The starting design was a nanobody directed at a DUF1963 domain-containing protein from Bradyrhizobium.

Target: MTPLMERLLERLQTGWRPKADEIDMRFPQRAMARWEFWPSRHASRPHMLIAGWPVDDDGAWPQFTEQVLWIDEDLEWALCEDGFWWL

Starting nanobody: EVQLVESGGGLVQAGDSLRLSCTASGRTFSILPLAWFRQAPGKEREFVSVIQGALGSTDYADSVRGRFSISADSAKNTVYLQMNSLKPEDTAVYYCAVSNILLLDGLTGPRSFRHWGQGTQVTVSS

Co-folded model of the target and the binder:
């Protein structure tokens, strides 16, 4: 986890929530449709992914996020190791 | 928003068992870590146990490991804390809490938890 991700997680802990124009430009921002949580239950590193279709992706197979770090209480977005995902 | 209600506290004797329940609401219950903390009079709130049921992960404070067991019933949106071999030192108000952080490793500080129940009193007499 990068120092930038650590600072973002700390800010979220204070009660701050992102608006689209408040996201650090160094984070990739993407949106995902038809998504679901995908638990990865490896014995040494259990973690959560999100599987689905990035918006404007008409491919035949779903894509996976990297590990989910923080999930919005209303399921409108998630912070993952590969960036910010609007859900 | 997540709402949490604890129940099951009471007065028991040393050596007894007690089971606490935490019933949660909200759309993210089954995917968020849920923890028990406790606060004895004059002390800081301390970590007891945490579960992330979707990942099959649990952890315990050293002071309760082997005596307490955390489990979940996702059909009832309820997490249980089974407390065996209770000691007077276990006397505290017990709180359940939920975190938006999905990294279970090191998730033991109360600052990592944003939603808290109102607590249930456990008193263990000698």
């Amino acid at each position: 986890m990068t120092p930038l991700m650590e600072r973002l997680l700390e800010r979220l802990q204070t009660g701050w929530r992102p608006k689209a124009d408040e996201i650090d430009m160094r984070f990739p921002q993407r949106a995902m449709a038809r998504w679901e949580f995908w638990p990865s239950r490896h014995a040494s590193r259990p973690h959560m992914l999100i599987a689905g279709w990035p918006v404007d992706d008409d491919g035949a197979w779903p894509q996976f996020t990297e590990q989910v770090l923080w999930i919005d209480e209303d399921l409108e977005w998630a912070l993952c190791e590969d960036g910010f995902w609007w859900l | 928003e997540v709402q949490l209600v604890e129940s099951g506290g009471g007065l028991v004797q040393a050596g007894d068992s007690l089971r606490l329940s935490c019933t949660a609401s909200g759309r993210t219950f089954s995917i968020l870590p849920l923890a028990w903390f406790r606060q004895a009079p004059g002390k800081e709130r301390e970590f007891v146990s945490v579960i992330q049921g979707a990942l099959g992960s649990t952890d315990y404070a050293d002071s309760v490991r082997g005596r307490f067991s955390i489990s979940a019933d996702s059909a009832k949106n309820t997490v249980y804390l089974q407390m065996n071999s209770l000691k007077p030192e276990d006397t505290a108000v017990y709180y359940c809490a939920v975190s938006n952080i999905l990294l279970l490793d090191g998730l033991t500080g109360p600052r990592s938890f944003r939603h808290w129940g109102q607590g249930t009193q456990v008193t263990v007499s000698s």

Numbering runs sequentially along each chain, and mutations always belong to the binder. All structures and binding effects here were predicted by computation, not measured.

CDR3 lay along a target strand, with N100 and L102 forming backbone hydrogen bonds to target I71 and L69. In CDR1, R27 and T28 rested on target L75, and I31 on target F37 and M48. In CDR2, L55 nestled against target P39, P46, H47 and M48.

## Trial 1

With L55K and N100S, predicted engagement with the target was impaired. No reliable binding arrangement emerged. Lysine put a charge in place of a well-packed leucine, and serine may have been too short to keep asparagine's hold on target W70, I71 and E73.

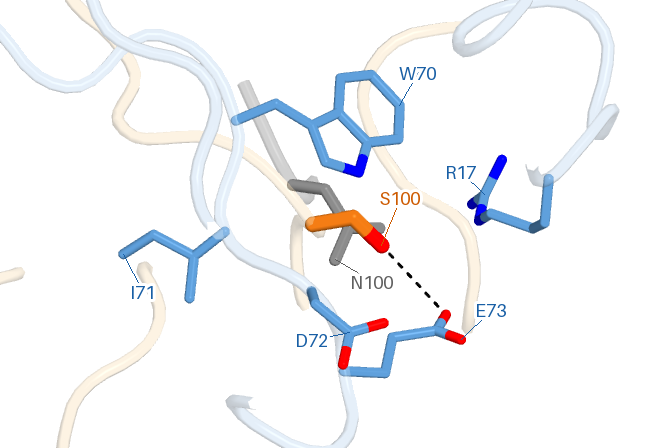
N100S near target W70, I71 and E73, with the old side chain gray, the new one orange and target residues blue. Dashes in these pictures mark polar contacts in a single prediction; the text goes by what most predictions agree on, which may be fewer bonds.

## Trial 2

Our model suggested that I31N and R114W hindered recognition of the target. The variant could not be placed confidently. Tryptophan removed a positive charge near target R17, but asparagine made a hydrophobic contact with target F37 and M48 polar, plausibly at greater cost.

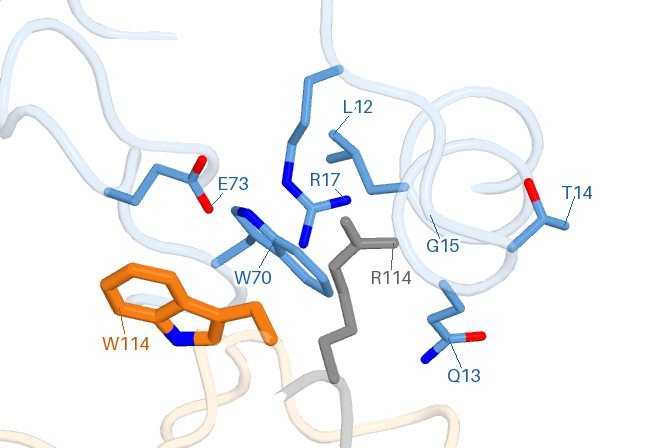
R114W near target Q13, R17 and W70.

## Trial 3

When L55W and L103Y were modeled, the complex was destabilized. Its geometry was again uncertain. The leucines had fitted against the target's P39 patch and its Q67 and L69, respectively, and either site may have lacked room for an aromatic ring.

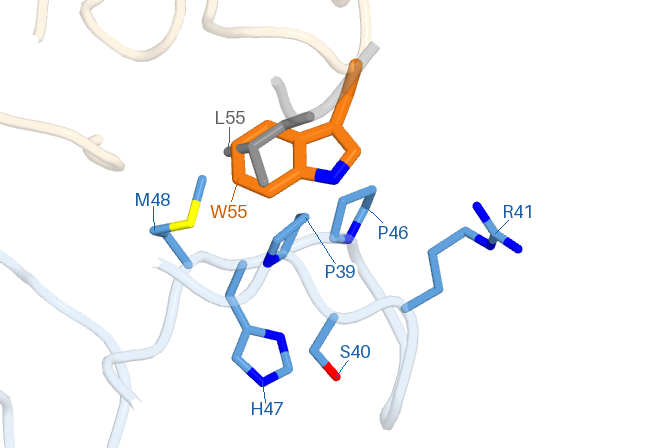
L55W near target P39, P46, H47 and M48.

## Trial 4

With T28L and G109R, predicted engagement was enhanced, and this variant became the parent sequence. Leucine kept threonine's contact with target L75 and also reached F37, as suited a larger hydrophobic side chain. R109 found no steady partner. Elsewhere, binder R27 gained a salt bridge to target D74, and binder R111 and S112 gained backbone hydrogen bonds with target Q13.

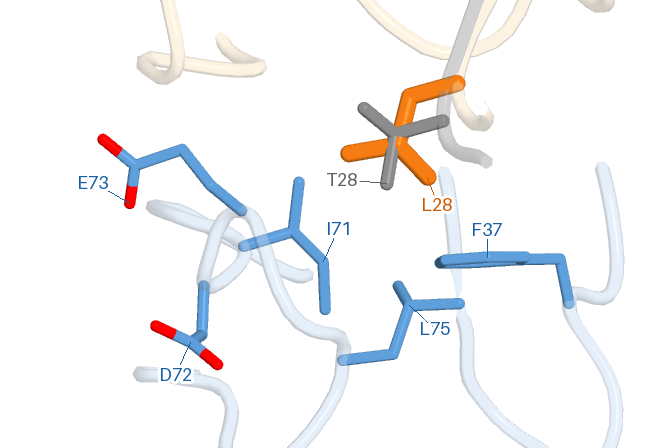
T28L near target F37 and L75.

## Trial 5

Our model suggested that A54P, S57A and I101V weakened recognition relative to the parent sequence. Proline added packing on target P39 and M48, position 57 still only grazed target P46, and valine retained target Q13 and W70. The cost may have arisen elsewhere: binder L28 traded target F37 for E73, and both recently gained bonds to Q13 disappeared.

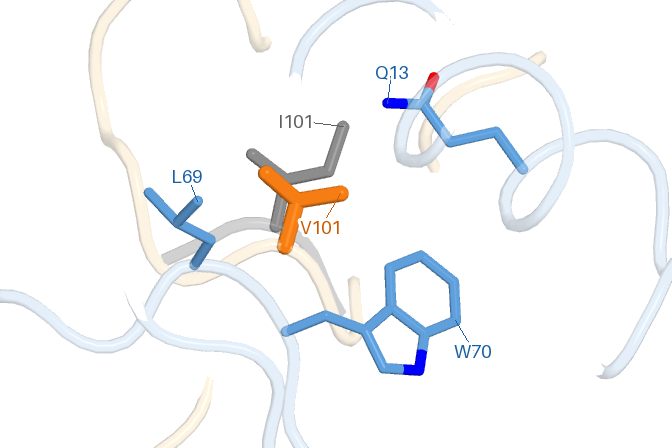
I101V near target Q13, L69 and W70.

## Trial 6

When L32P, N100R and L102R were modeled, the complex was severely destabilized. No dependable arrangement was found. Binder L32 had only brushed target I71, but N100 and L102 had anchored CDR3. An arginine where leucine had met hydrophobic target M48, V68 and I71 seemed especially unsuitable.

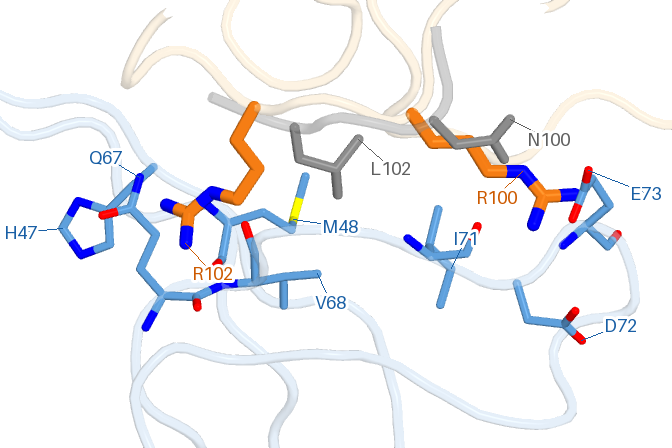
L102R and N100R, laid onto the earlier design's pose, near target M48, V68, I71 and E73.

## Trial 7

With A54S and I101L, predicted engagement improved, and both were carried forward. Serine preserved the backbone hydrogen bond to target R41, while leucine kept target W70 but left Q13. Binder S112 and H115 gained hydrogen bonds to target Q13 and E73, perhaps outweighing contacts lost by binder N100, L103 and R111.

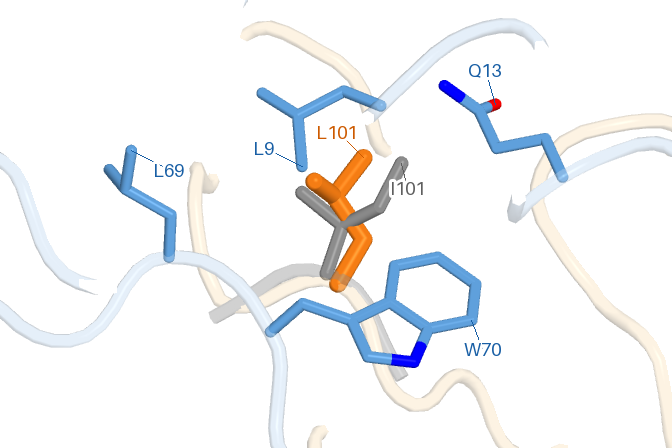
I101L near target L9, Q13 and W70.

## Trial 8

Our model suggested that L28V and R111P hindered recognition. The shorter valine kept target L75 but exchanged F37 for E73, a poorer partner for a hydrophobic group. Proline, like arginine, hardly met target Q13, but its rigidity may explain why neighboring binder S112 lost its hydrogen bond there.

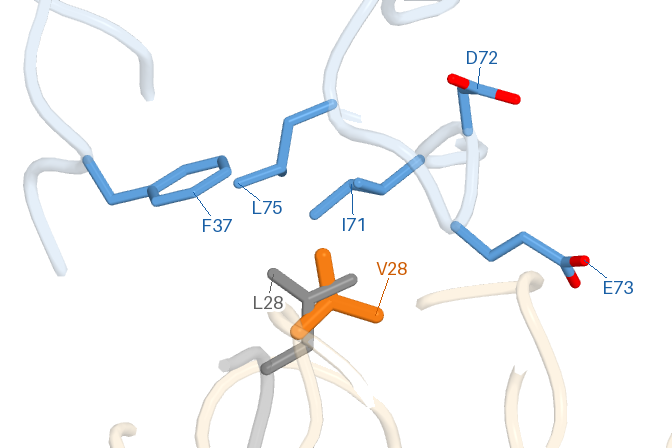
L28V near target F37, E73 and L75.

## Trial 9

When L28V and L101S were modeled, the complex was strongly destabilized. Valine again lost target F37, and binder S112 again released target Q13. Serine still touched target W70 but offered its ring little nonpolar surface. Since the previous trial shared L28V, the steeper decline pointed toward L101S.

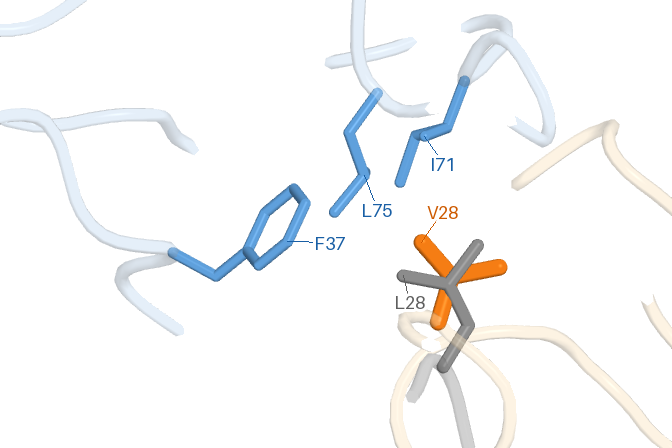
L28V near target F37, I71 and L75.

## Trial 10

With G56D and R114Q, predicted engagement was enhanced, giving a new parent sequence. Aspartate formed a salt bridge with target R41, where glycine had no steady contact. Glutamine kept arginine's packing on target W70 without its charge, possibly easing repulsion from target R17. Binder L101 also reached target L9 and binder R111 paired with target E10, although binder H115 lost its bond to target E73.

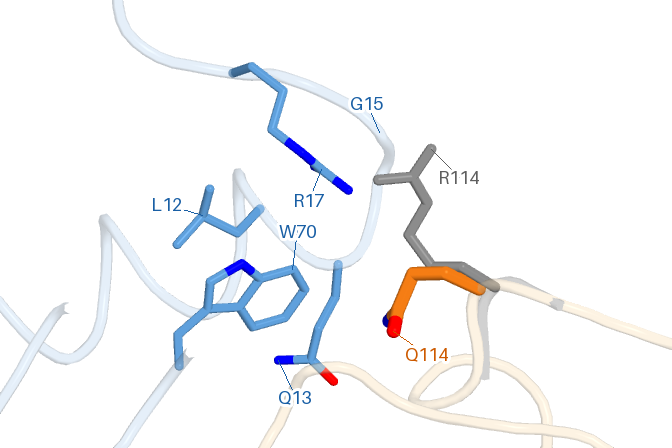
R114Q near target R17 and W70.

## Trial 11

Our model suggested that L28Y and L101I weakened recognition. Tyrosine held target L75 but not F37, and isoleucine kept target W70 while swapping L9 for polar Q13. Added packing by binder N100 and L103 apparently failed to offset the two lost hydrophobic contacts.

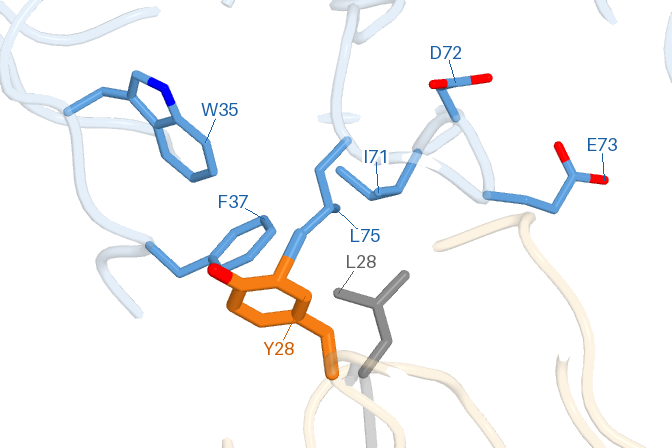
L28Y near target F37 and L75.

## Trial 12

When I31V and S112H were modeled, the complex was destabilized. Valine, one carbon shorter, retained target F37 but no longer reached M48. Histidine gave up serine's hydrogen bond to target Q13, and binder R111 lost its salt bridge with target E10. Either mutation could have been responsible.

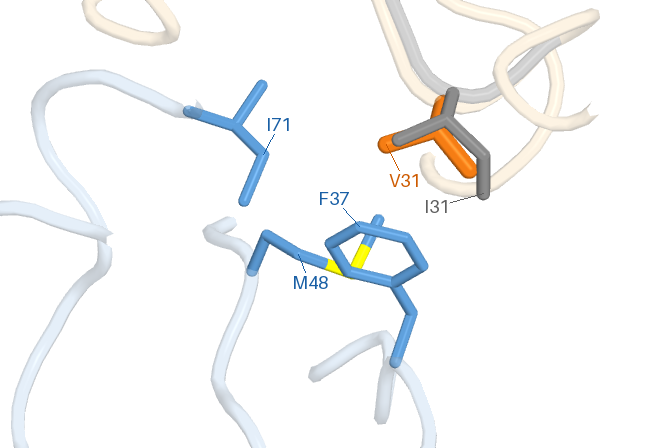
I31V near target F37 and M48.

## Trial 13

With L34H, G53V and P110V, predicted engagement improved, and all three entered the parent sequence. None of these positions touched the target steadily before or after, so direct contacts did not explain the gain. The loops may have shifted, since binder R109 gained a hydrogen bond to target Q13 while binder L32 eased away from target I71.

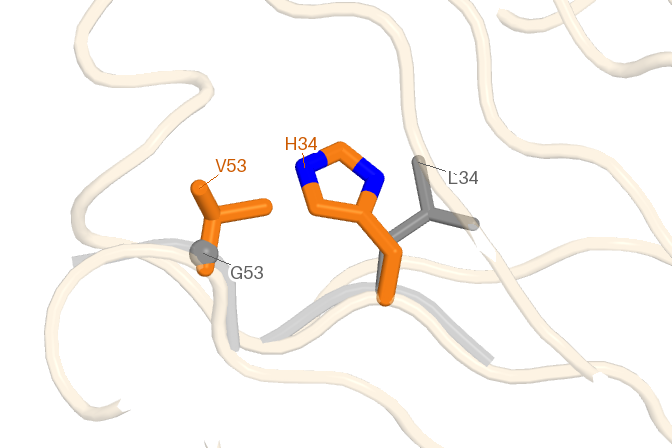
G53V and L34H, with no target residue close enough to be drawn.

## Trial 14

Our model suggested that L28F and L101F greatly hindered recognition. F28 touched target F37 as well as L75, the parent leucine's only partner by then, and F101 kept target L9 and W70. However, binder R109 and R111 lost their salt bridges to target E10, and R109 its bond to Q13. The added bulk may have displaced that stretch of CDR3.

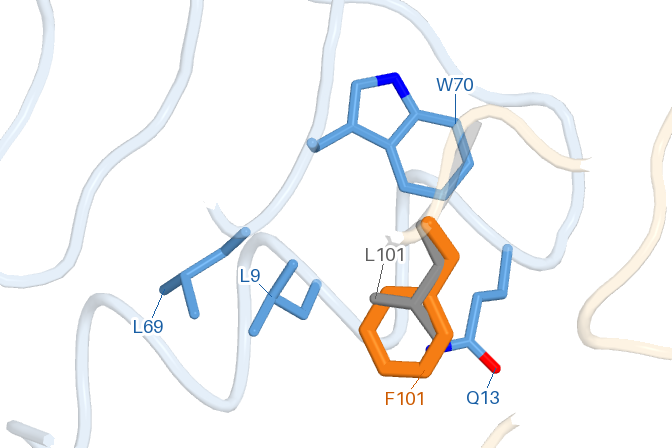
L101F near target L9, Q13 and W70.

## Trial 15

When L32I and L101F were modeled, the complex was destabilized. Position 32 remained marginal to target I71, and phenylalanine again kept target L9 and W70. Binder R109 once more lost target E10 and Q13, implicating the shared L101F, while binder L55 lost target M48.

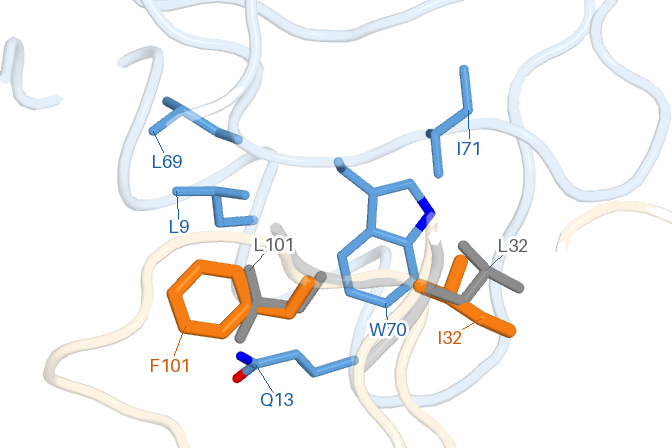
L101F and L32I near target L9, W70 and I71.

## Trial 16

With Q52T and S54A, predicted engagement was essentially preserved, and the parent sequence was kept. Threonine dropped a faint contact with target M48, while alanine lost target P39 but retained the backbone bond to R41. Binder L103 left target L69, and binder R109 lost its salt bridge to target E10, with little apparent cost.

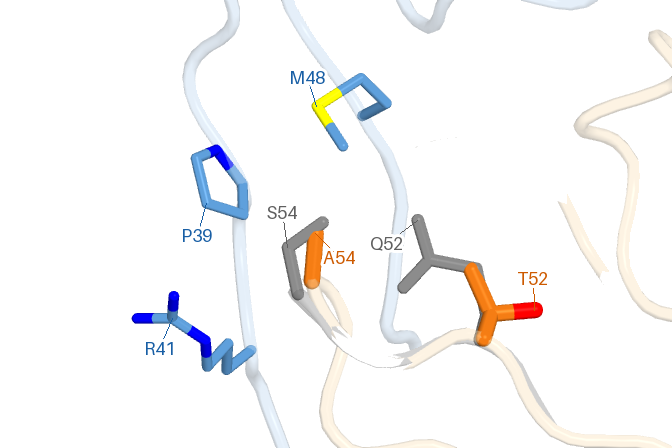
S54A and Q52T near target P39, R41 and M48.

## What the predictions favored

The best design came from trial 13 and carried T28L, L34H, G53V, A54S, G56D, I101L, G109R, P110V and R114Q. Its predicted binding was far better than the start's, with a confidently modeled interface.

Final nanobody: EVQLVESGGGLVQAGDSLRLSCTASGRLFSILPHAWFRQAPGKEREFVSVIQVSLDSTDYADSVRGRFSISADSAKNTVYLQMNSLKPEDTAVYYCAVSNLLLLDGLTRVRSFQHWGQGTQVTVSS

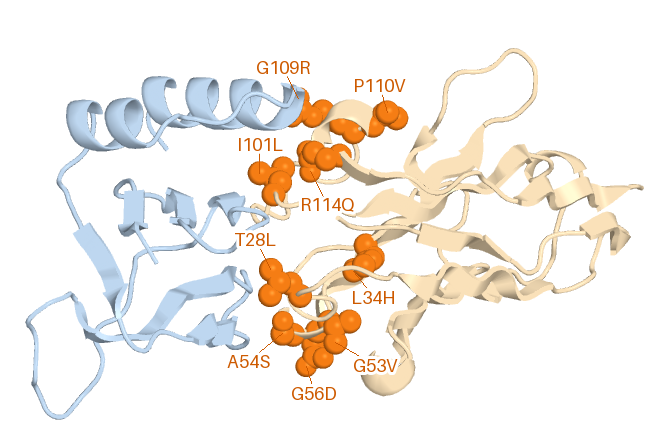
The final complex, with the target pale blue, the binder pale orange and side chains differing from the start as orange spheres.

Mutations always came in groups, so preferences at single positions remained inferences. The predictions favored keeping binder N100 and L102 paired with the target's L69–I71 strand, surrounded by medium-sized aliphatic side chains: binder L28 on target L75, I31 on F37 and M48, L55 on the P39 patch, L101 on L9 and W70, and L103 on L69.

Around this core, they favored complementary polar groups: binder D56 opposite target R41, a small residue at 54 bonding to R41 through the backbone, R109 and R111 toward target E10, S112 toward target Q13, and neutral Q114 against target W70.

They disfavored variants with aromatic rings at binder positions 28, 55, 101 or 103, shorter side chains at 28, 31 or 101, or positive charges at 55, 100 or 102.